# A nanobody against Haemonchus galectin, change by change

The nanobody covers a patch of Haemonchus galectin where strands meet loops, with a cluster of acidic side chains, exposed backbone and a few nonpolar residues.

Target: MFGGATSSSVEAFNVTTPNEVIVPDFNNGRRLRVVVVPLTTGDRFEINLRTHSETAMHFNPRFDEDTVVFNSTSGGDWQNEERVQMPFHRERVYTIEFVGQYGKIQTLINGVIFHDFNERLPSHEIRAIAMDGAVHIHSVIYV

Starting nanobody: EVQLVESGGGLVQAGGSLRLSCVASGITIGDVNMAWYRQPPGNERDWVATIYKKKTYYADSVKGRFTVSRDNAKNTLYLQMNSLEPEDTATYYCWDSKNKIWGQGTLVTVSS

Predicted structure:
């Protein structure tokens, strides 16, 4: 007889902000894919990869600073910022992917590596993706 | 390709000043979101300041004491550091946030 393995998956469409989508397991090689359209107004949006009590990775495009800020929390306090120049234009569609890779979380934009964020909290403790700000979230898929 | 070379670090007494320079090649520094970071001994790199076009931004810990600027004719980024404190002791790095290139760093030591 065949013993099968099942994988957990997430699929949500037209997610209102602010919102949080449960990610049952975040592990190496799988992709958290978010399709977004930055809005015409508003300064910033954020996507946070959350543990039960902390932000494991904060992804914060800031139009007012022409920068994407990456960070994390420890004891509820923000830690060191990692900054990369803004790649987004307003009202354009982007596919953003977050991929766990032994010791880091890799962010891709439209299939191209954008930033490698070294783990500060164990990425396997990530349980949710929280989204807020000046962005339309078309879909969240965990593949 | 893109190369960033920092200079101007050294030993300075608390309350003193230093100006760091970062000479760029392979880019036009005025077209790029440029930043300064620092790495205190035994710690991770911390963002210090950013300049893009005519806008500047600073970490709270350095606001009012440090000034980031650039000279487009010399393709050089600067960090003017005033009222230095022992906590400012670190290796300072120039960062090209568009091409994701680090300089090699310049050490600043602030003694009491």
């Amino acid at each position: 007889m065949f013993g099968g393995a099942t994988s957990s998956s997430v699929e949500a469409f037209n997610v209102t902000t602010p919102n949080e989508v449960i990610v049952p397991d975040f592990n190496n090689g799988r992709r958290l894919r978010v399709v977004v359209v930055p809005l015409t107004t508003g300064d910033r949006f954020e996507i946070n990869l959350r543990t039960h009590s902390e932000t494991a990775m904060h992804f914060n495009p800031r139009f007012d600073e022409d920068t994407v800020v990456f960070n994390s929390t420890s004891g509820g306090d923000w830690q060191n910022e990692e900054r990369v120049q803004m790649p987004f234009h307003r009202e354009r569609v982007y596919t953003i992917e977050f991929v766990g890779q032994y010791g880091k979380i890799q962010t891709l934009i439209n299939g191209v590596i954008f930033h490698d964020f070294n783990e500060r909290l164990p990425s396997h403790e990530i349980r949710a993706i929280a989204m807020d700000g000046a962005v339309h979230i078309h879909s969240v898929i965990y593949v | 390709e893109v190369q960033l070379v920092e200079s101007g670090g050294g030993l300075v007494q608390a309350g003193g000043s230093l100006r760091l320079s970062c000479v760029a090649s392979g880019i036009t520094i005025g077209d790029v979101n440029m930043a300064w970071y620092r790495q205190p001994p035994g710690n991770e790199r911390d963002w210090v300041a950013t300049i893009y076009k005519k806008k500047t931004y600073y970490a709270d810990s350095v606001k009012g004491r440090f000034t980031v600027s650039r000279d487009n004719a010399k393709n050089t980024l600067y960090l003017q550091m005033n009222s230095l404190e022992p906590e400012d002791t670190a290796t300072y790095y120039c960062w090209d946030s568009k091409n994701k290139i680090w300089g090699q760093g310049t050490l600043v030591t602030v003694s009491s």

Numbering is sequential along each chain, not by an antibody scheme. All structures and outcomes here are computed, not measured.

Initially, the nanobody's CDR1 loop reaches target Asp66, Thr67 and Gln85, while CDR2 lies against the acidic stretch of target Asp64, Glu65 and Asp66. CDR3 covers target Arg83, Val84, Gln85 and Phe114, and the framework meets target Asn80, Glu81 and Arg83. Every change is in the nanobody, and each mutant is compared with its parent, the best design so far.

## Lys100 to Arg

The predicted interface is likely worse than the parent's. In CDR3, Lys100 rests against target Val84 and Phe114 and hydrogen-bonds to the latter's backbone. Arg keeps the charge and that bond but loses the valine contact, which may explain the decline in this parent. Lys100 stays.

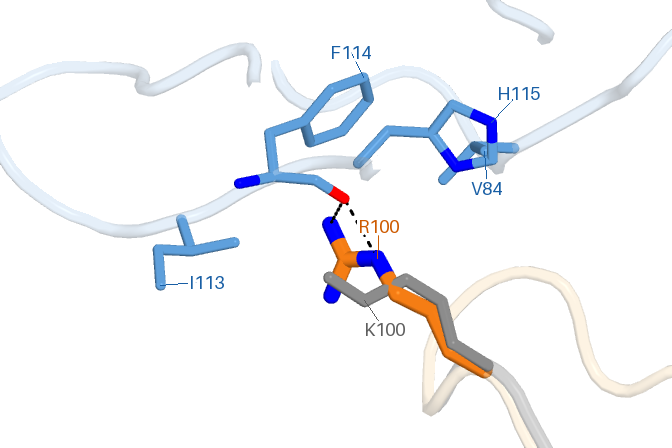
Lys100 to Arg, with the old side chain gray, the new one orange, and target Val84, Ile113, Phe114 and His115 blue. These views use one predicted model apiece and draw its polar contacts as dashes; some don't hold up in repeat predictions, and the text doesn't count them.

## Tyr57 to Phe and Ser97 to Glu

Modelling suggests better binding. In CDR2, Phe57 still lies against target Glu65 but, lacking the hydroxyl, loses a hydrogen bond to the backbone of target Asp64. In CDR3, Glu97 keeps the backbone-to-backbone bond with target Gln85, though not serine's additional bond there. Its longer side chain reaches target Arg83 and hydrogen-bonds to target Thr67, replacing binder Asn33 as that residue's partner.

An acid near arginine is plausibly favorable, but this mutant cannot separate the two changes. Both carry forward.

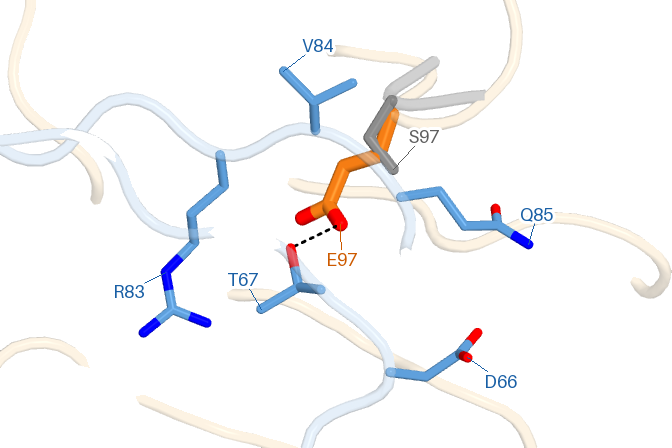
Ser97 to Glu beside target Thr67, Arg83, Val84 and Gln85.

## Asn33 to Ile, Phe57 to Tyr and Glu97 to Ser

Computed affinity falls far below the parent's, and no reliable pose emerges. Two changes are reversions, so this is the starting design with Ile33 in CDR1. The parent's Asn33 hydrogen-bonds to the backbone of target Asp66, which an isoleucine side chain cannot do, suggesting that this polar contact matters. The parent stays.

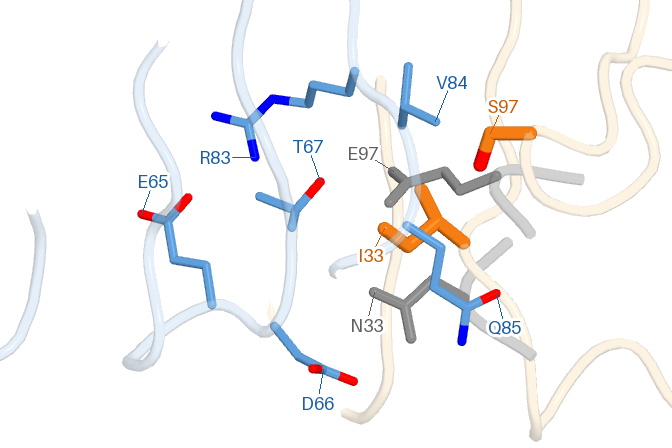
Asn33 to Ile and Glu97 to Ser near target Asp66, Thr67, Arg83 and Gln85.

## Lys98 to Gln

The predicted consequence for complex formation is a large loss. In CDR3, Gln98 lies against target Gln85 as lysine does and adds a hydrogen bond to it, while binder Asn33 gains one to target Asp66. These contacts do not explain the loss. Lys98 stays.

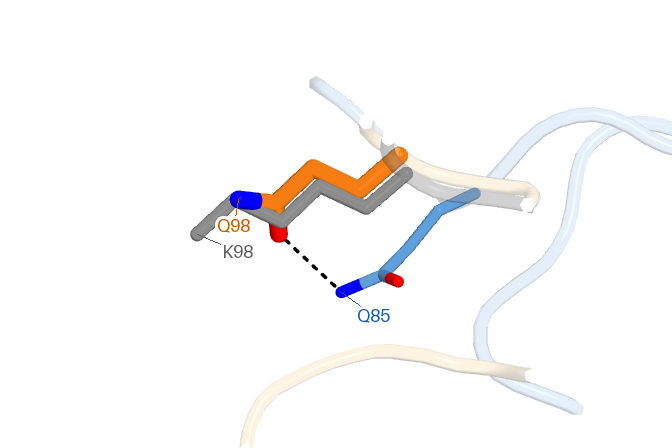
Lys98 to Gln beside target Gln85.

## Tyr52 to Lys, Phe57 to Tyr and Glu97 to Ser

The modelled interface is likely far worse than the parent's, and the nanobody cannot be placed with confidence. This amounts to the starting design with Lys52 in CDR2, replacing a ring that rests on target Asp66. Lysine might seem suited to that acidic neighbor, but opposite charge is apparently not enough. Nothing carries forward.

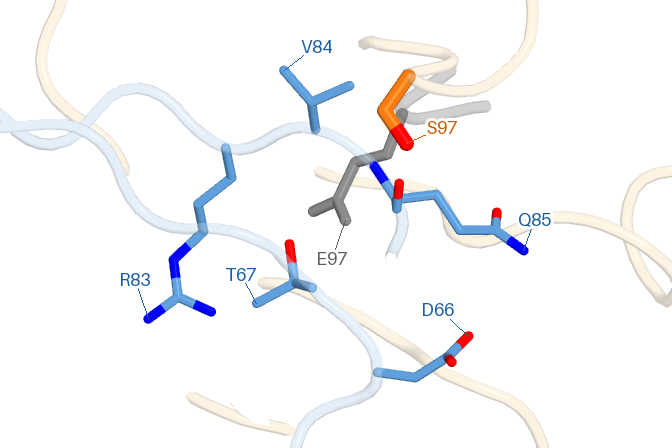
Glu97 to Ser, laid onto the parent's pose, near target Thr67, Arg83 and Gln85.

## Lys98 to Asn and Lys100 to Phe

Prediction points to much poorer binding, with no dependable pose. In the parent, Lys98 touches target Gln85, and Lys100 touches target Val84 and bonds to the backbone of target Phe114. The mutant removes two long, charged side chains from CDR3, and either loss could be responsible. Both lysines stay.

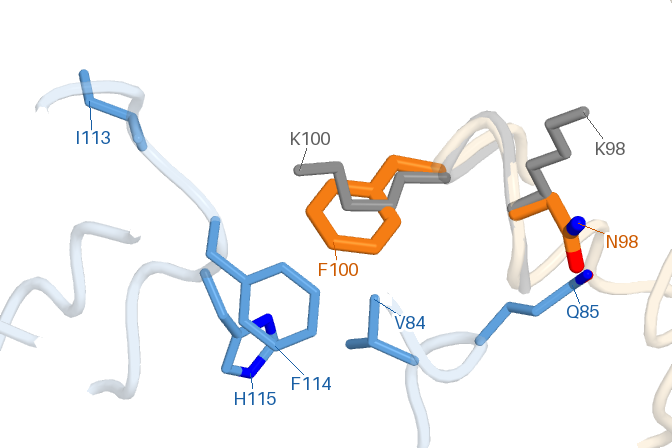
Lys98 to Asn and Lys100 to Phe, laid onto the parent's pose, near target Val84, Gln85 and Phe114.

## Val32 to Ala, Tyr52 to Phe and Phe57 to Leu

Predicted affinity declines sharply, and the binding mode is unresolved. Val32 in CDR1 only grazes target Gln85, whereas the parent's two CDR2 rings rest on target Asp66 and Glu65. Removing one ring and the other's hydroxyl may loosen that fit, though no single change can be blamed. All are dropped.

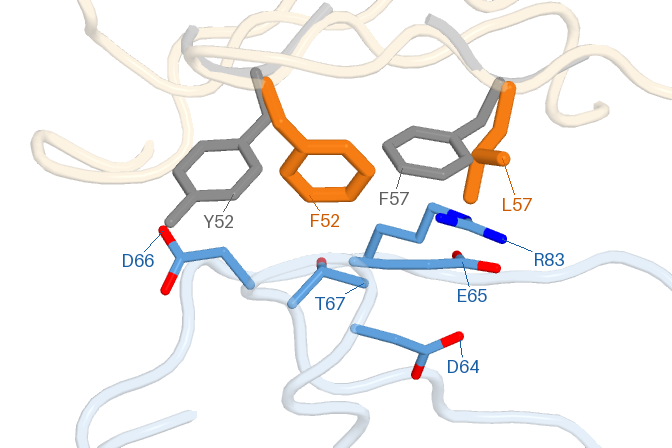
Tyr52 to Phe and Phe57 to Leu, laid onto the parent's pose, near target Asp64, Glu65 and Asp66.

## Phe57 to Asn

The expected effect on complex formation is a large loss, without a trustworthy pose. Phe57 offers target Glu65 a broad, flat surface. A small polar amide probably cannot replace that packing, and here the change is isolated. Phe57 stays.

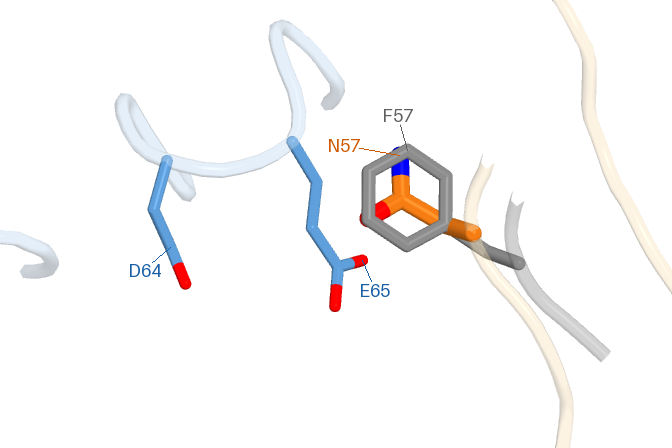
Phe57 to Asn beside target Asp64 and Glu65.

## Val32 to Leu and Glu97 to Asp

The computed interface is likely much worse than the parent's, and its geometry is uncertain. Asp keeps the charge of Glu97 but is one carbon shorter, so it may fall short of target Thr67 and Arg83. Extra bulk from Leu32 near target Gln85 could also contribute. Neither is kept.

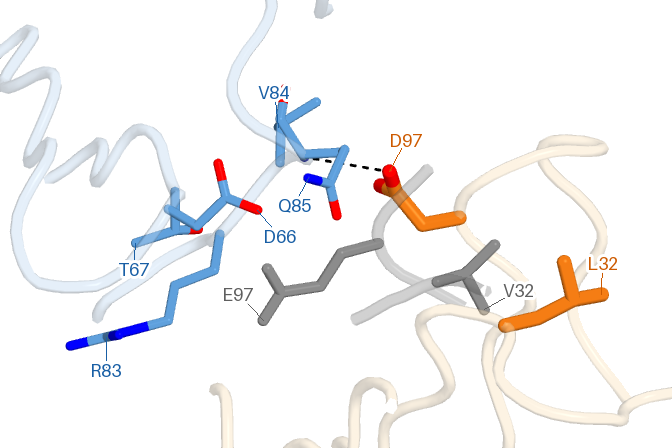
Val32 to Leu and Glu97 to Asp near target Thr67, Arg83 and Gln85.

## Asn33 to Lys, Lys55 to Arg and Trp95 to Tyr

Modelling suggests far poorer binding. Lys33 forms a salt bridge with target Asp66 and bonds to the backbone of target Glu65 and Asp66, but gives up asparagine's contacts with target Gln85. In CDR3, Tyr95 only brushes target Arg83, losing tryptophan's hydrogen bond to its backbone. In CDR2, Arg55 is as marginal to target Asp64 as lysine is. The salt bridge seemingly cannot repay the lost hold on the target strand. The parent stays.

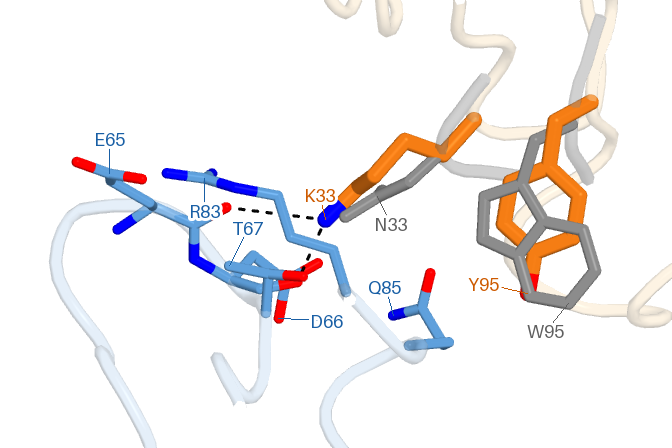
Asn33 to Lys and Trp95 to Tyr near target Glu65, Asp66, Arg83 and Gln85.

## Glu97 to Tyr and Lys98 to Tyr

Computed affinity drops steeply. Tyr97 still touches target Arg83 and Gln85 but lacks both of glutamate's hydrogen bonds, and Tyr98 hardly reaches target Gln85. The pose shifts, perhaps to accommodate the rings. Binder Asn33 gains bonds to target Thr67 and Gln85 but loses its packing and backbone bond with the latter, and framework Tyr37 releases the backbone of target Arg83. Neither change carries forward.

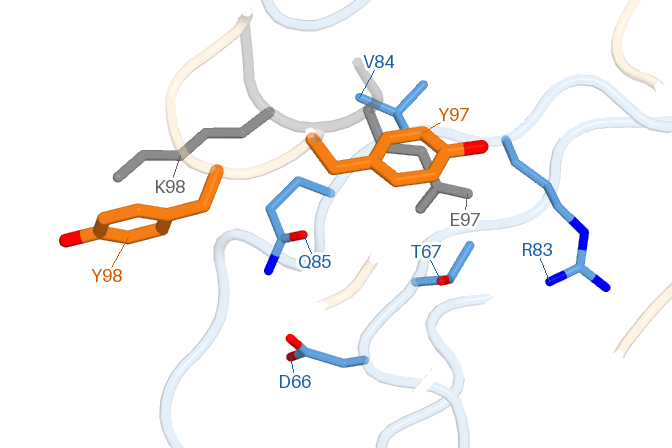
Glu97 to Tyr and Lys98 to Tyr near target Thr67, Arg83, Val84 and Gln85.

## Tyr52 to Thr

The predicted consequence for complex formation is a gain. Tyr52 presses against target Asp66, whereas the smaller Thr only skims target Glu65 and Asp66. Across the interface, binder Lys100 gains a hydrogen bond to the backbone of target Ile113. A compact, neutral residue in CDR2 may let the whole nanobody settle better. Thr52 carries forward.

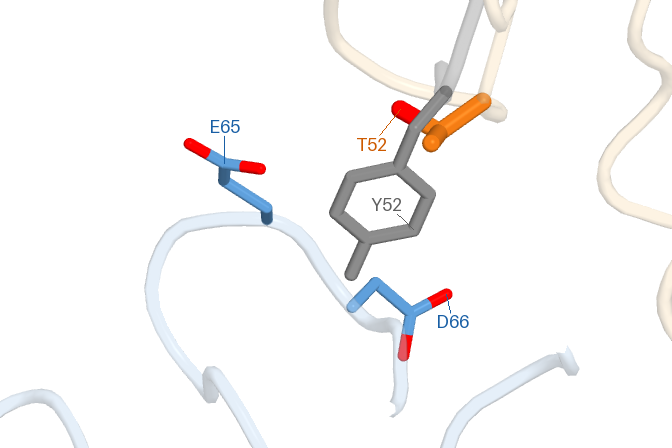
Tyr52 to Thr beside target Glu65 and Asp66.

## Lys55 to Gly, Lys98 to Gln and Lys100 to Arg

The modelled interface is likely better than the parent's. Local contacts are unchanged: position 55 has no stable partner, Gln98 rests on target Gln85, and Arg100 covers target Val84 and Phe114 while bonding to the backbone of target Ile113 and Phe114. Elsewhere, binder Asn33 gains a bond to target Gln85, binder Thr52 bonds to the backbone of target Glu65, and binder Lys53 meets target Asp66.

Glycine may let CDR2 adjust, but no mutant isolates it. Gln98 and Arg100 each lose ground alone in earlier parents, so their effects appear to depend on context. All three carry forward.

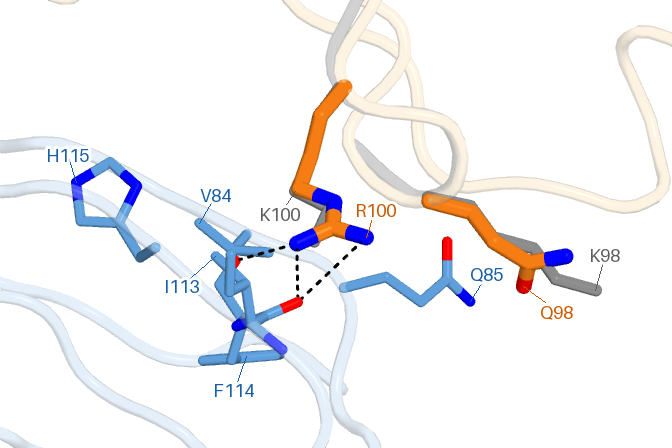
Lys98 to Gln and Lys100 to Arg near target Val84, Gln85, Ile113 and Phe114.

## Glu97 to Val, Gln98 to Ser and Arg100 to His

Prediction indicates much weaker binding. Val97 retains packing against target Val84 and Gln85 but no hydrogen bonds. Ser98 bonds to target Gln85, while the shorter His100 scarcely reaches target Phe114 and loses both backbone partners. Binder Asn33 and Trp95 also lose backbone-mediated bonds with target Gln85 and Arg83, respectively. One new bond probably cannot offset this wider loosening. The parent stays.

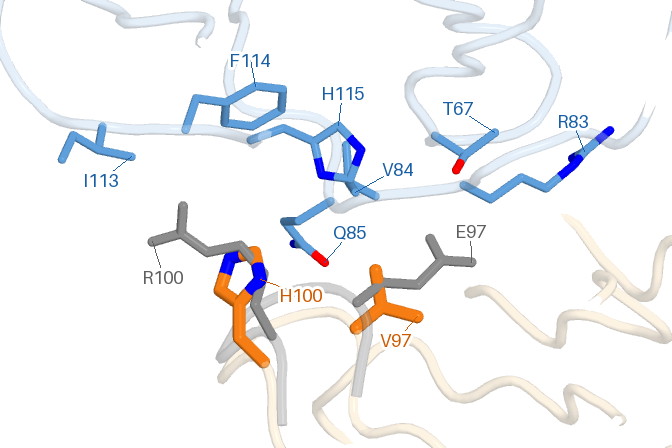
Glu97 to Val and Arg100 to His near target Thr67, Val84, Gln85 and Phe114.

## Lys54 to Thr, Glu97 to Phe and Arg100 to Phe

Modelled affinity declines greatly, and no convincing complex forms. The parent's Lys54, in CDR2, lies along target Asp64, Glu65 and Asp66, where positive charge should suit. Thr removes that charge, and neither phenylalanine side chain can hydrogen-bond. Any of these could matter, and none is kept.

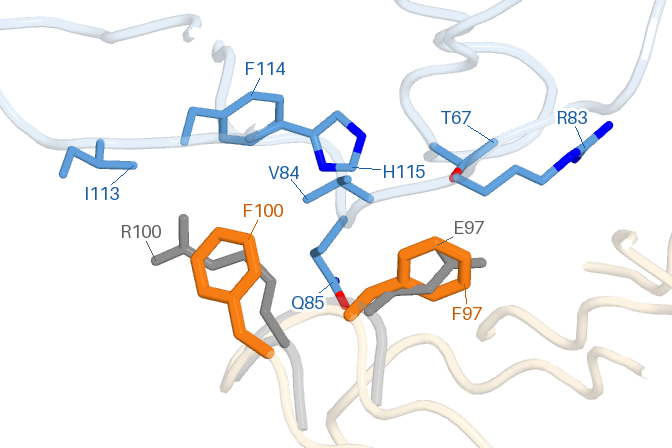
Glu97 to Phe and Arg100 to Phe, laid onto the parent's pose, near target Thr67, Arg83, Ile113 and Phe114.

## Phe57 to Tyr

The change makes essentially no difference to predicted complex formation. Either ring lies against target Glu65, although with Tyr57 binder Lys54 loses touch with target Asp66. The hydroxyl seems unimportant here, hinting that Glu97 drives the earlier gain it shares with Phe57. The parent stays.

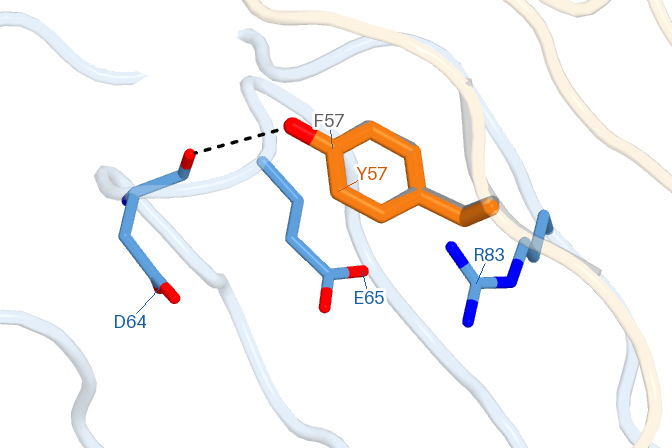
Phe57 to Tyr near target Asp64, Glu65 and Arg83.

## The resulting design and what the target favors

The best design carries Tyr52 to Thr, Lys55 to Gly, Tyr57 to Phe, Ser97 to Glu, Lys98 to Gln and Lys100 to Arg. Its predicted binding is far better than the starting design's, and its interface is modelled with confidence.

Final nanobody: EVQLVESGGGLVQAGGSLRLSCVASGITIGDVNMAWYRQPPGNERDWVATITKKGTFYADSVKGRFTVSRDNAKNTLYLQMNSLEPEDTATYYCWDEQNRIWGQGTLVTVSS

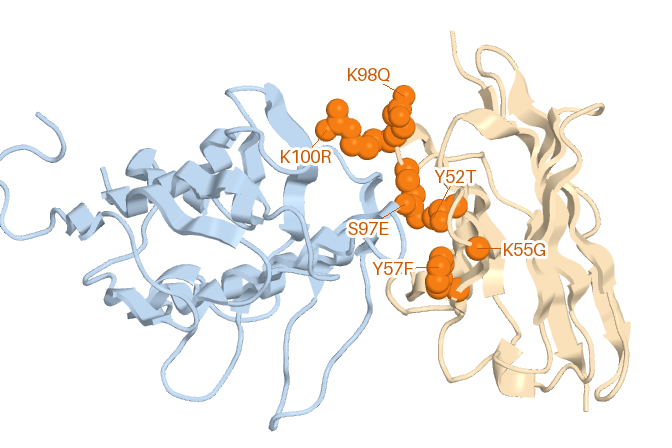
The whole final complex, with the target pale blue, the nanobody pale orange and side chains that differ from the start as orange spheres.

The predictions favor a binder that hydrogen-bonds along the target strand from Arg83 to Gln85. Binder Asn33, Tyr37, Trp95 and Glu97 do this, with the long acid at 97 also reaching target Thr67. Framework Asp46 and Trp47, never varied, extend the interface to target Asn80 and Glu81. At binder position 100, a long hydrogen-bond donor, Lys or Arg according to context, suits the backbone of target Ile113 and Phe114.

Against the target's acidic stretch, the predictions favor compact Thr at binder position 52 and an aromatic ring at 57, with Lys53 and Lys54 alongside. Binder Gly55 and Gln98 are supported only in combination.

They disfavor Asn at binder position 57, Ile or Lys at 33, shorter or aromatic replacements for Glu97, and rings at 100, although most of that evidence comes from combined changes. An extra hydrogen bond or salt bridge does not by itself improve predicted binding, particularly when existing backbone bonds are lost.